A binder for this site had to cover exposed hydrophobic side chains while accommodating the lysines and carboxylates among them, and charged groups are costly to take out of water. The surface, made up of strands, helices and loops, belonged to an Ignisphaera aggregans protein containing the guanine nucleotide exchange domain of the translation elongation factor EF1B beta/delta subunit. The binder was an antibody Fv. However plausible, all structures and binding effects here were predicted, and none was measured.

Target sequence: MYIQNIKREKYINIFVLLKESENLKDLIKIIDSICIPKLCKYDIKKSFIDNFIYIKVYSVASPLKDFKQEVEKALEKLKDYISWMKVEVIEVK

Starting design: VH: QVQLVQSGAEVKKPGASVKVSCKASGYLVRLAKIHWVRQAPGQGLEWMGRILLKFGDTKYAPRLQDRVTMTRDTSTSTVYMELSSLRSEDTAVYYCASLDTLLHYWGQGTTVTVSS VL: DVVMTQSPLSLPVTLGQPASISCKSSQSLLNDFWGNLLNWFQQRPGQSPRRLIYQVSNRDPGVPDRFSGSGSGTDFTLKISRVEAEDVGVYYCLQSVKSPYLFGQGTRLEIK

The predicted pose of the binder on its target:
């Protein structure tokens, strides 16, 4: 029996402009505090700007809108170290 | 392709202020930190501070923080460094620079001469 | 603040001989994503500074392979395997981990 699988990509994009590059460690700790207990995975992507960080979070079991809110709330702990941030829900059908 | 283009040379008297501009071209530089570094004749490089071009966050060297102000105009992608209460020891070449690992560029330098 | 200390401050070298410049930071320069954020700059007489080395050991485009960098944590070295006349100038180390971005004092390289 052949079943056609439709590829779907569901993930969260996190963009953060840090005030200092060294605050990346604090950002990673926040993401780990969410992903370790929830078993989500993430990749950190380089940019040309040392303190501009892109994180792709995938394998998220909970609804993406709820996860987005959880991430945004957790990142409030770093508000003094963040100049700008954006958390996007991506669902490609 | 990124360029940092600075305003022209300045001659000032002690007690005056100077304002040097640095126009950044290139899309990625708009998110960068723009640093100001000066060099007095025969001396080493002195970091003065930096400003995040898009959002305006600043950090200044402690030695200069009472006299230096950095601002920006996002519509023209230009940063400004203003140094007040000038002294003869402020005579230097003033550079703006992007000092990121993968985005590294220097302006051509602006000579500021402070003489009585 | 992360203080950068260079030695020697003056380095006379015979043409064709090696040169070595030390830079020590008061704190670790390790960044979890970028590694050690230590840069080396060259300033030839009468010219603007230019970067030679980033992330300890990576040469910028157009930098000759006689220049090499090494080190980790707090201790870093720039080496020139065979000094040429055009290498005359002042060399600076700089950390890009956090503000303030303090340069080392500079090492003046001269041909003796």
């Amino acid at each position: 029996m052949y079943i056609q699988n439709i590829k779907r990509e569901k993930y969260i994009n996190i963009f953060v402009l840090l005030k200092e590059s060294e605050n990346l460690k604090d950002l990673i700790k926040i993401i780990d505090s969410i992903c370790i207990p929830k078993l989500c995975k993430y990749d950190i992507k380089k940019s040309f700007i040392d303190n501009f960080i892109y994180i792709k979070v995938y394998s998220v079991a909970s609804p993406l809108k709820d996860f987005k809110q959880e991430v945004e709330k957790a990142l409030e702990k770093l508000k003094d170290y963040i100049s700008w941030m954006k958390v996007e829900v991506i669902e490609v059908k | 392709q990124v360029q940092l283009v600075q305003s022209g040379a300045e001659v000032k008297k002690p007690g005056a202020s100077v304002k040097v501009s640095c126009k950044a071209s290139g899309y990625l530089v708009r998110l960068a930190k723009i640093h100001w570094v000066r060099q007095a004749p025969g001396q080493g490089l002195e970091w003065m501070g930096r400003i995040l071009l898009k959002f305006g966050d600043t950090k200044y060297a402690p030695r200069l923080q009472d006299r230096v102000t950095m601002t920006r105009d996002t519509s023209t992608s230009t940063v400004y460094m203003e140094l007040s209460s000038l002294r003869s020891e402020d005579t230097a070449v003033y550079y703006c620079a992007s000092l990121d690992t993968l985005l590294h560029y220097w302006g051509q330098g602006t000579t500021v001469t402070v003489s009585s | 603040d992360v203080v950068m200390t260079q030695s020697p401050l003056s380095l006379p070298v015979t043409l064709g001989q090696p040169a070595s410049i030390s830079c020590k930071s008061s704190q670790s320069l390790l960044n979890d994503f970028w590694g050690n954020l230590l840069n080396w700059f060259q300033q030839r007489p009468g010219q603007s500074p230019r970067r030679l080395i980033y992330q300890v050991s990576n040469r910028d485009p157009g930098v000759p392979d006689r220049f090499s960098g090494s080190g980790s944590g707090t201790d870093f070295t720039l080496k020139i395997s065979r000094v040429e006349a055009e290498d005359v100038g002042v060399y600076y180390c700089l950390q890009s981990v956090k503000s303030p971005y303090l340069f080392g004092q500079g090492t003046r390289l001269e041909i003796k």

HC and LC mark the antibody's heavy and light chains, and residues with neither label are the target's. Numbering is sequential along each chain and follows no antibody scheme.

At the outset, CDR-H3 lay against Phe48, Ile49 and Asp50, while CDR-H2 covered Leu17, Ser83 and Trp84. CDR-L1 put aromatic rings against Leu24, Ile44 and Lys46, and CDR-L3 met Glu20 and Glu22. Each mutant was built on the working design, the best one up to that point.

The first mutant combined HC Phe55Trp with LC Trp34Tyr, and of the two, mutant and starting design, the better predicted binder was the starting design. HC Phe55 had rested on Leu17, Ser83 and Trp84, and LC Trp34 on Lys46 and Asp50. One ring grew and the other shrank, but the mutant could not be placed reliably enough to say which mattered.

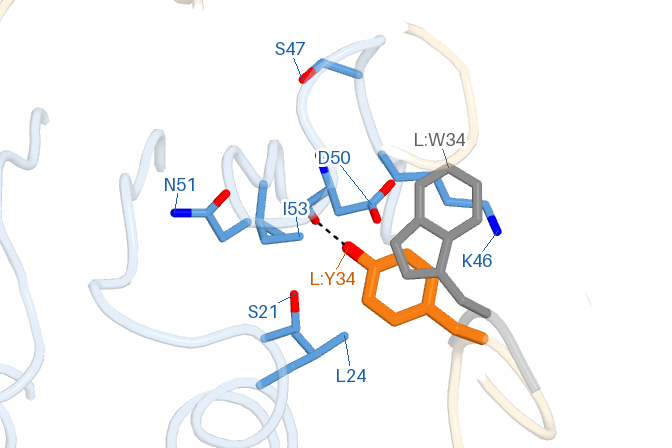
LC Trp34Tyr is shown near Leu24, Lys46 and Asp50, with the old side chain gray, the new one orange and target residues blue. Each close-up shows one of several predicted models, with close polar atoms joined by dashes; the text counts only contacts that most of the models share.

The binder bearing HC Phe55Gly and LC Ser96Thr was predicted to engage the target more tightly, and it became the working design. HC Gly55 only grazed Ser83, and HC Asp57 lost its hydrogen bond to that serine. However, HC Lys54 now lay against Leu17 and Trp84 and bonded to Ser83 through its backbone. Removing the ring may have let the loop settle differently, although LC Thr96, just brushing Ser21, could also have contributed.

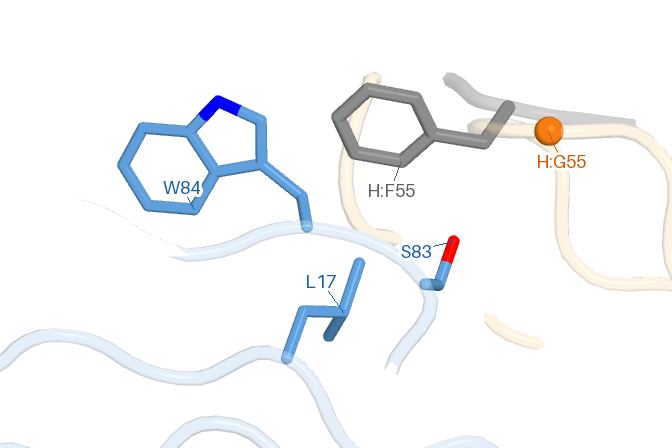
HC Phe55Gly is shown with Leu17, Ser83 and Trp84.

HC Lys33Glu with LC Trp34Phe rendered the modelled binder far less potent, and left it without a trustworthy pose. HC Lys33 had sat at the edge of Lys19, Glu20 and Asn51, so a glutamate might have been repelled by Glu20. Phenylalanine also offered less surface than LC Trp34 had laid against Lys46 and Asp50.

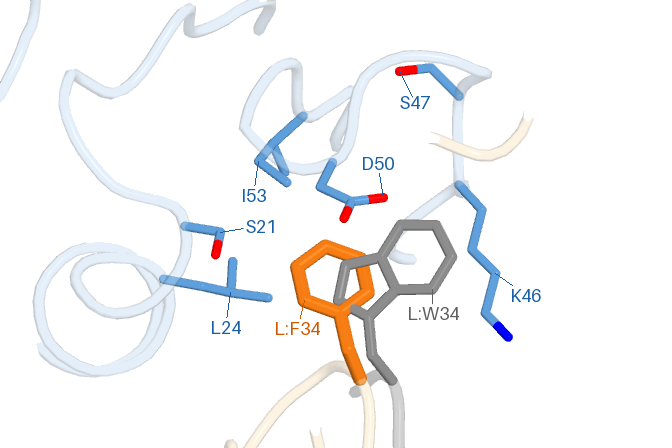
LC Trp34Phe is superimposed on the earlier design's pose, near Leu24, Lys46 and Asp50.

With HC Leu31Ile and HC Leu52Met in place, the binder was expected to bind about as before, and the pair was not kept. HC Ile31 preserved the leucine's contacts with Ile49 and Phe52. HC Met52 pressed against Leu17, Lys19 and Ser83, whereas leucine had only skimmed the surface, and HC Leu103 picked up Ile49. The added packing brought no evident benefit.

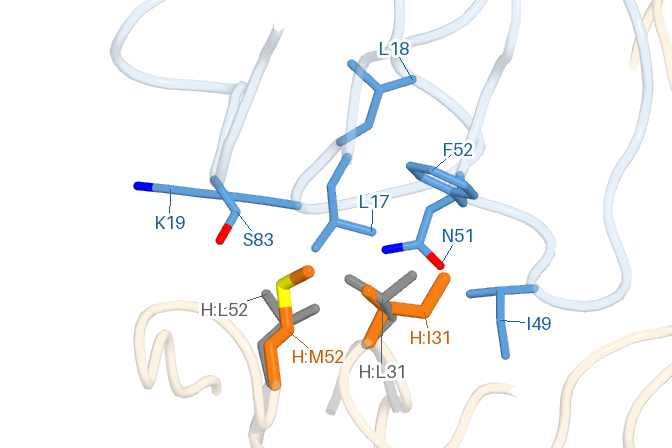
HC Leu31Ile and HC Leu52Met appear with Leu17, Lys19, Ile49, Phe52 and Ser83.

For the mutant with HC Asp100Glu and LC Tyr101Trp, computed affinity held roughly steady, so the working design stood. The longer acid kept the contact with Ile49 and the hydrogen bond to the Asp50 backbone, but its negative charge also stayed close to that of Asp50. Neither ring at LC 101 made lasting contact with the target.

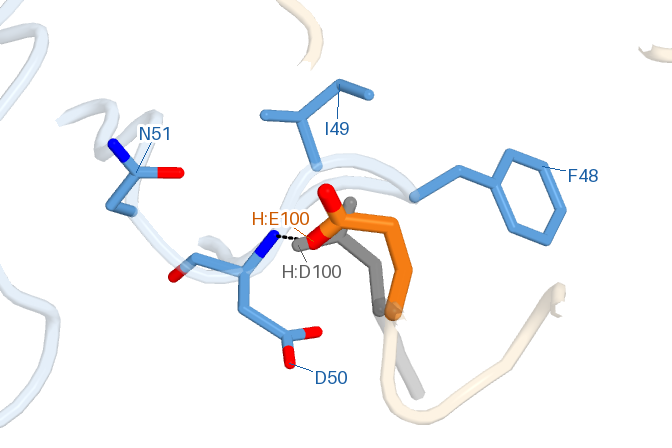
HC Asp100Glu is drawn beside Phe48, Ile49, Asp50 and Asn51.

Bearing HC Ala32Gly and LC Trp34Pro, the binder was predicted to bind less strongly. Proline scarcely reached Leu24 and Lys46, whereas the indole had covered Lys46 and Asp50. HC 32 remained marginal to Ile49, but HC Leu31 came off Ile49 and HC Asp100 stopped packing against Asp50. New hydrogen bonds, from HC Lys33 to Asn51 and LC Tyr101 to Glu20, apparently did not repay the lost packing.

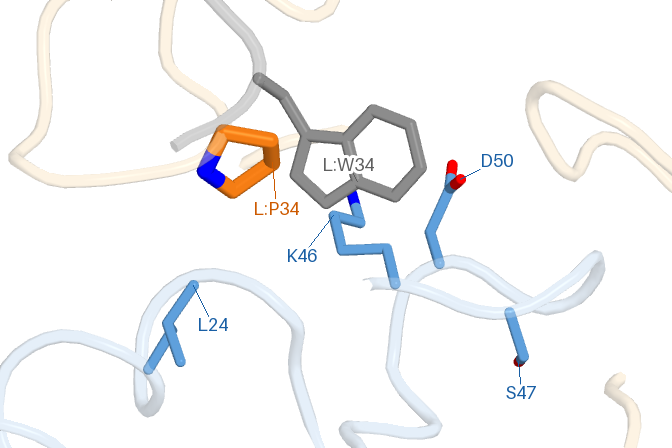
LC Trp34Pro appears with Leu24, Lys46, Ser47 and Asp50.

Between the working design and the mutant with HC Leu52Val and HC Leu102Met, the better predicted binder was the working design. HC Val52 made only glancing contact, as leucine had, and HC Met102 still met Phe48. The cost may have fallen on their neighbours, since HC Lys54 lost its bond to Ser83 and HC Leu103 left Phe48. CDR-L3 gained polar contacts with Glu20, Ser21 and Glu22, seemingly too little to compensate.

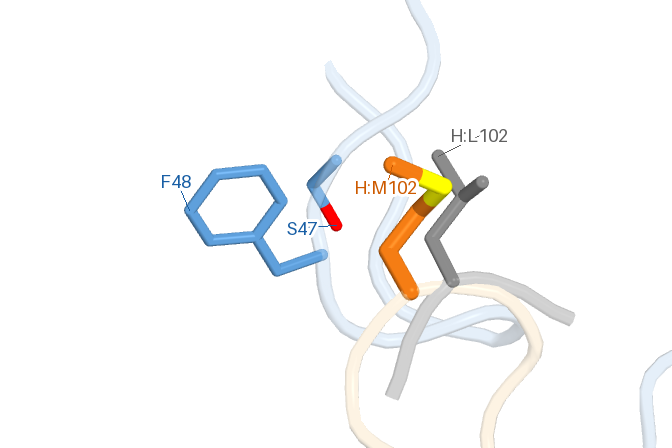
HC Leu102Met is shown beside Ser47 and Phe48.

The binder carrying HC Asp57Pro and HC Leu102Pro was computed to engage the target far less tightly, and no dependable pose emerged. HC Asp57 had formed a salt bridge with Lys19, and HC Leu102 had leaned on Phe48. Proline has no charge or backbone NH and restricts the chain, so it could have both removed the ion pair and distorted two binding loops.

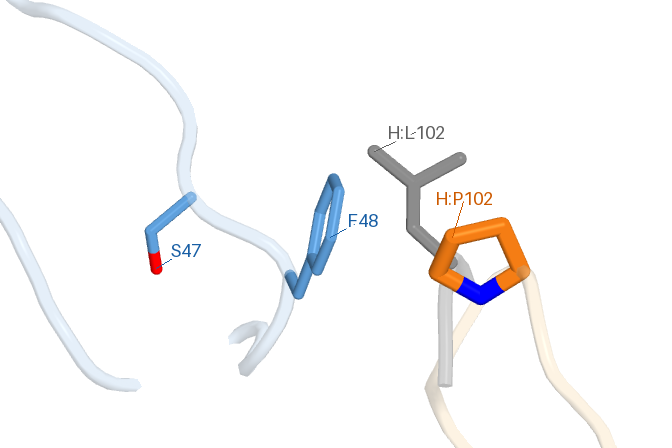
HC Leu102Pro is overlaid on the earlier design's pose, beside Ser47 and Phe48.

HC Asp100Asn and HC Thr101Ile made the modelled binder less potent. Neutralizing HC Asp100 removed the like charge near Asp50, but the asparagine touched Ile49 without keeping the bond to the Asp50 backbone. HC Thr101 had hydrogen-bonded to Asp50 through both backbone and side chain, whereas isoleucine merely rested against it. HC Leu28 also left Phe48. The hydrogen bonds were probably worth more than the relief from repulsion.

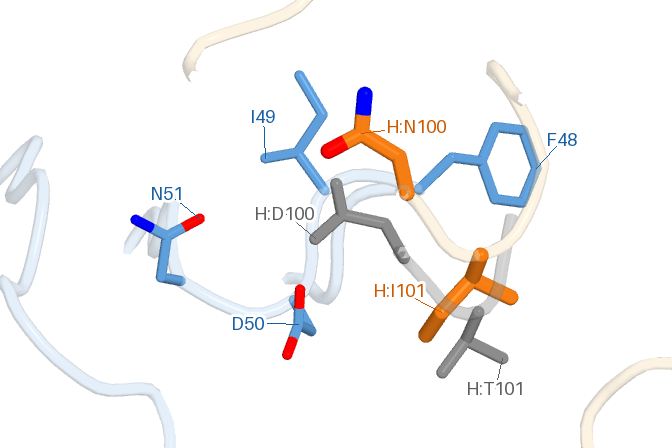
HC Asp100Asn and HC Thr101Ile appear with Phe48, Ile49, Asp50 and Asn51.

Once HC Leu102Tyr and LC Leu37Arg were introduced, the binder was predicted to bind more tightly, and both were carried forward. LC Leu37 had made no consistent contact, but arginine reached the target, forming a salt bridge with Asp50 and a hydrogen bond to Ser21. HC Tyr102 stayed on Phe48, and HC Lys33 paired with Glu20, though HC Asp100 left Ile49 and HC Leu103 left Phe48. Giving Asp50 a positive partner seemed the likeliest explanation, but the tyrosine's share could not be separated.

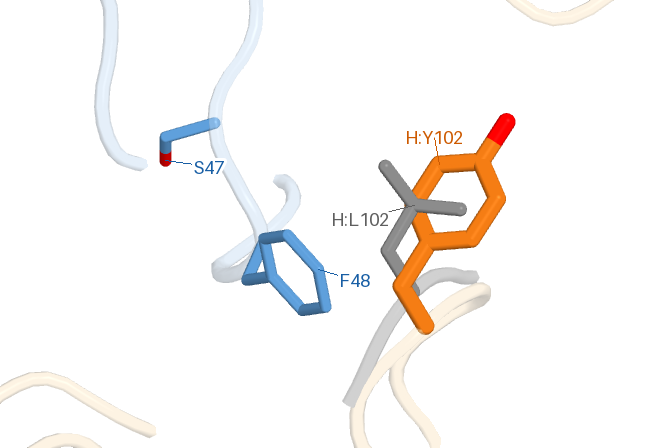
HC Leu102Tyr is drawn with Ser47 and Phe48.

For the HC Leu53Pro and LC Phe33Tyr mutant, predicted affinity stayed about level, and neither mutation was taken up. HC 53 remained clear of the target. LC Tyr33 kept the contacts with Leu24, Ile28 and Ile44 and the backbone hydrogen bond to Lys46. It also reached Lys25, and HC Ala32 closed onto Ile49, without apparent gain.

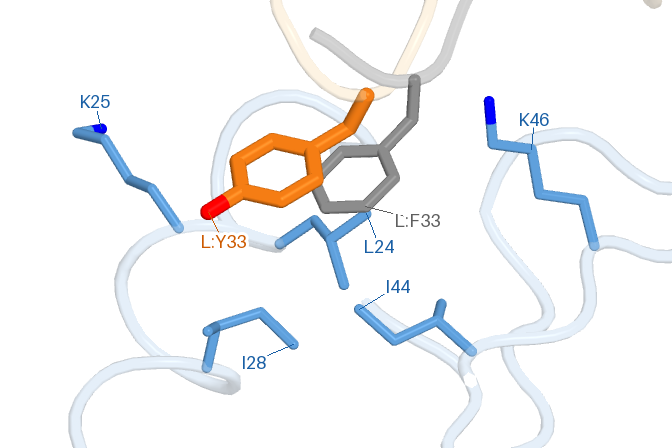
LC Phe33Tyr is shown among Leu24, Lys25, Ile28, Ile44 and Lys46.

Bearing HC Leu31Val and HC Arg50Ile, the binder was expected to bind far less strongly. The shorter valine held Ile49 but lost Phe52. HC Arg50 had bonded to the Lys19 backbone and formed a salt bridge with Glu20, and isoleucine replaced neither interaction. HC Lys33 lost Glu20 too, and HC Lys54 let go of Leu17 and Ser83. Despite new bonds from HC Lys33 to the Asp50 backbone and HC Asp57 to Ser83, stripping Glu20 of its positive partners was probably expensive.

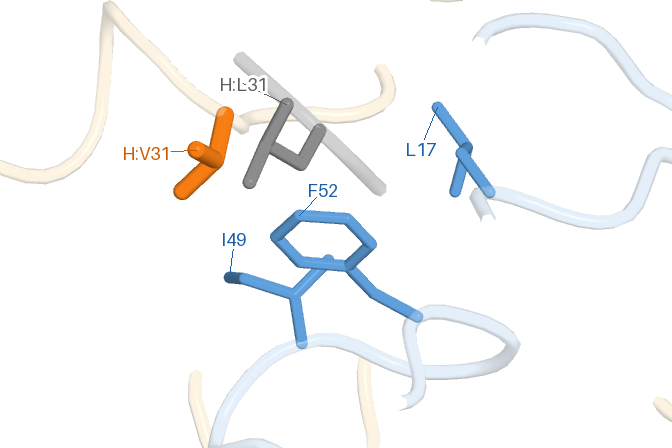
HC Leu31Val appears with Leu17, Ile49 and Phe52.

Of the working design and the mutant with HC Asp57Tyr and LC Phe33Tyr, the working design was computed to bind better. HC Tyr57 lay against Lys19 and Ser83 but could not reproduce the aspartate's salt bridge to Lys19, and LC Tyr33 this time missed Ile28. HC Leu31 and HC Leu52 gained packing against Leu17 and Lys19, respectively. Since LC Phe33Tyr had been tolerated earlier, the lost ion pair was the likelier cause.

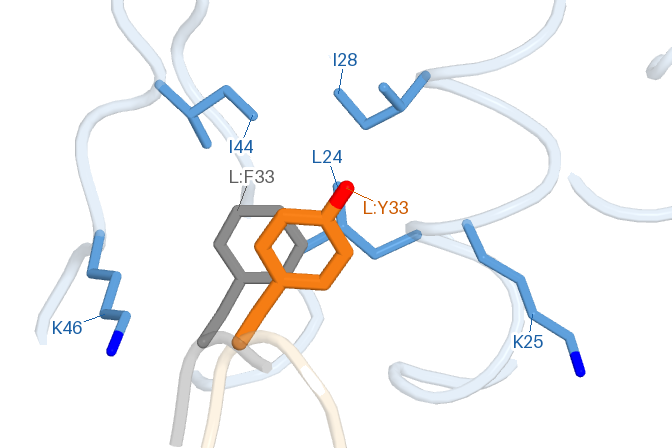
LC Phe33Tyr is drawn near Leu24, Lys25, Ile28, Ile44 and Lys46.

The binder bearing HC Lys33Asn and LC Phe33Tyr was predicted to engage the target more tightly, and it became the working design. Asparagine traded the lysine's salt bridge with Glu20 for a hydrogen bond to the Lys19 backbone. LC Tyr33 covered Leu24, Ile28 and Ile44 without the bond to Lys46, and the LC Ser99 backbone gained a bond to Glu22. The tyrosine's earlier showings pointed toward the asparagine, without proving its role. With HC Arg50 already serving Glu20, a short neutral side chain may have fitted better than another cation.

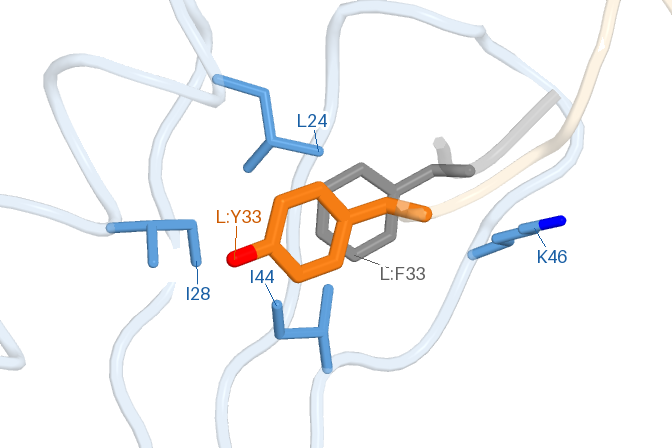
LC Phe33Tyr appears with Leu24, Ile28, Ile44 and Lys46.

HC Leu52Asn with HC Asp100Glu rendered the modelled binder less potent. HC Leu52 had by now settled onto Leu17 and Lys19, and the polar asparagine only brushed Leu17 and Ser83. HC Asn33 and HC Asp57 lost their bonds to Lys19, as HC Lys54 did to Ser83, although HC Arg50 bonded to the Lys19 backbone and HC Asp57 to Ser83. HC Glu100 kept the Asp50 interactions, added Ile49 and had been tolerated before, so suspicion fell on HC Asn52.

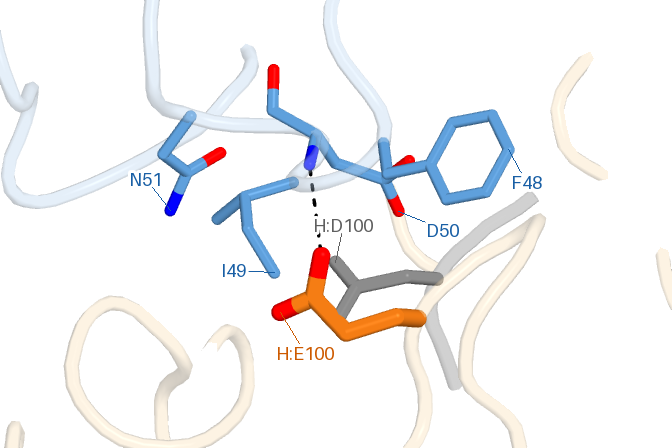
HC Asp100Glu is shown with Phe48, Ile49, Asp50 and Asn51.

Once HC Ala32Arg and HC Leu53Ile were introduced, the binder was predicted to bind far more loosely. HC 53 still made no lasting contact, but arginine pushed against Asp50 where alanine had only grazed Ile49, and the antibody shifted on the target. HC Leu31 lost Ile49, HC Asn33 lost Lys19 and HC Leu52 lost Leu17, while the light chain found new contacts at Asn51 and Ser21. The charge suited an acidic neighbour, but there was probably no room for the bulk.

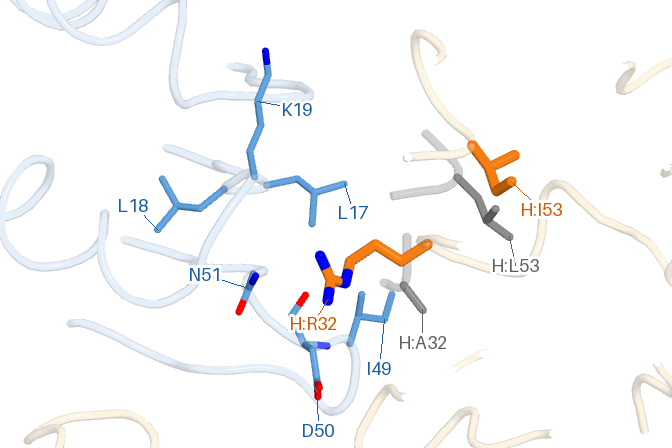
HC Ala32Arg and HC Leu53Ile appear with Leu17, Lys19, Ile49, Asp50 and Asn51.

The best design overall carried HC Lys33Asn, HC Phe55Gly and HC Leu102Tyr together with LC Phe33Tyr, LC Leu37Arg and LC Ser96Thr. It was predicted to bind far better than the starting design, although its interface was modelled with only moderate confidence.

Final design: VH: QVQLVQSGAEVKKPGASVKVSCKASGYLVRLANIHWVRQAPGQGLEWMGRILLKGGDTKYAPRLQDRVTMTRDTSTSTVYMELSSLRSEDTAVYYCASLDTYLHYWGQGTTVTVSS VL: DVVMTQSPLSLPVTLGQPASISCKSSQSLLNDYWGNRLNWFQQRPGQSPRRLIYQVSNRDPGVPDRFSGSGSGTDFTLKISRVEAEDVGVYYCLQTVKSPYLFGQGTRLEIK

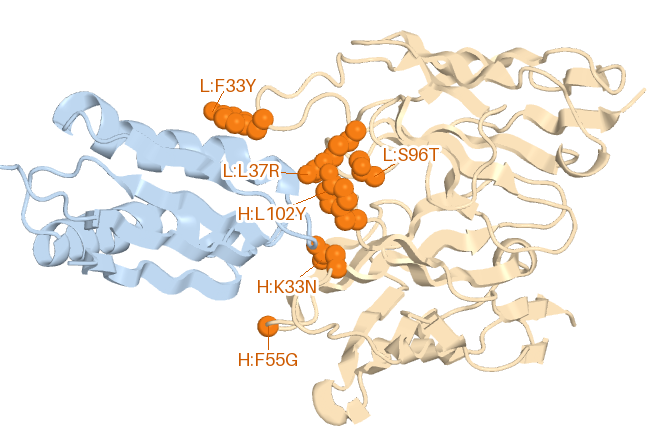
The whole final complex is shown with the target pale blue, the binder pale orange and the side chains that differ from the start as orange spheres.

Because the mutations came in pairs, preferences at single positions remained inferences. The predictions favored an opposite charge for the target's central charged residues: HC Asp57 for Lys19, HC Arg50 for Glu20 and LC Arg37 for Asp50. They also favored hydrogen bonds from HC Asn33 to the Lys19 backbone, and from HC Thr101 and an acid at HC 100 to Asp50, despite the like charge.

Around that polar core, they favored leucine or isoleucine at HC 31 for Ile49, leucine or methionine at HC 52 near Leu17, and tyrosine at HC 102 on Phe48. Phenylalanine or tyrosine at LC 33 suited Leu24, Ile28 and Ile44, tryptophan at LC 34 suited Lys46, and glycine at HC 55 seemed to let HC Lys54 reach Trp84. The changes to avoid, by these predictions, were shrinking LC Trp34, putting bulk at HC 32 or an acid at HC 33, placing prolines at HC 57 and HC 102, and exchanging the polar partners of Lys19, Glu20 or Asp50 for hydrophobic side chains.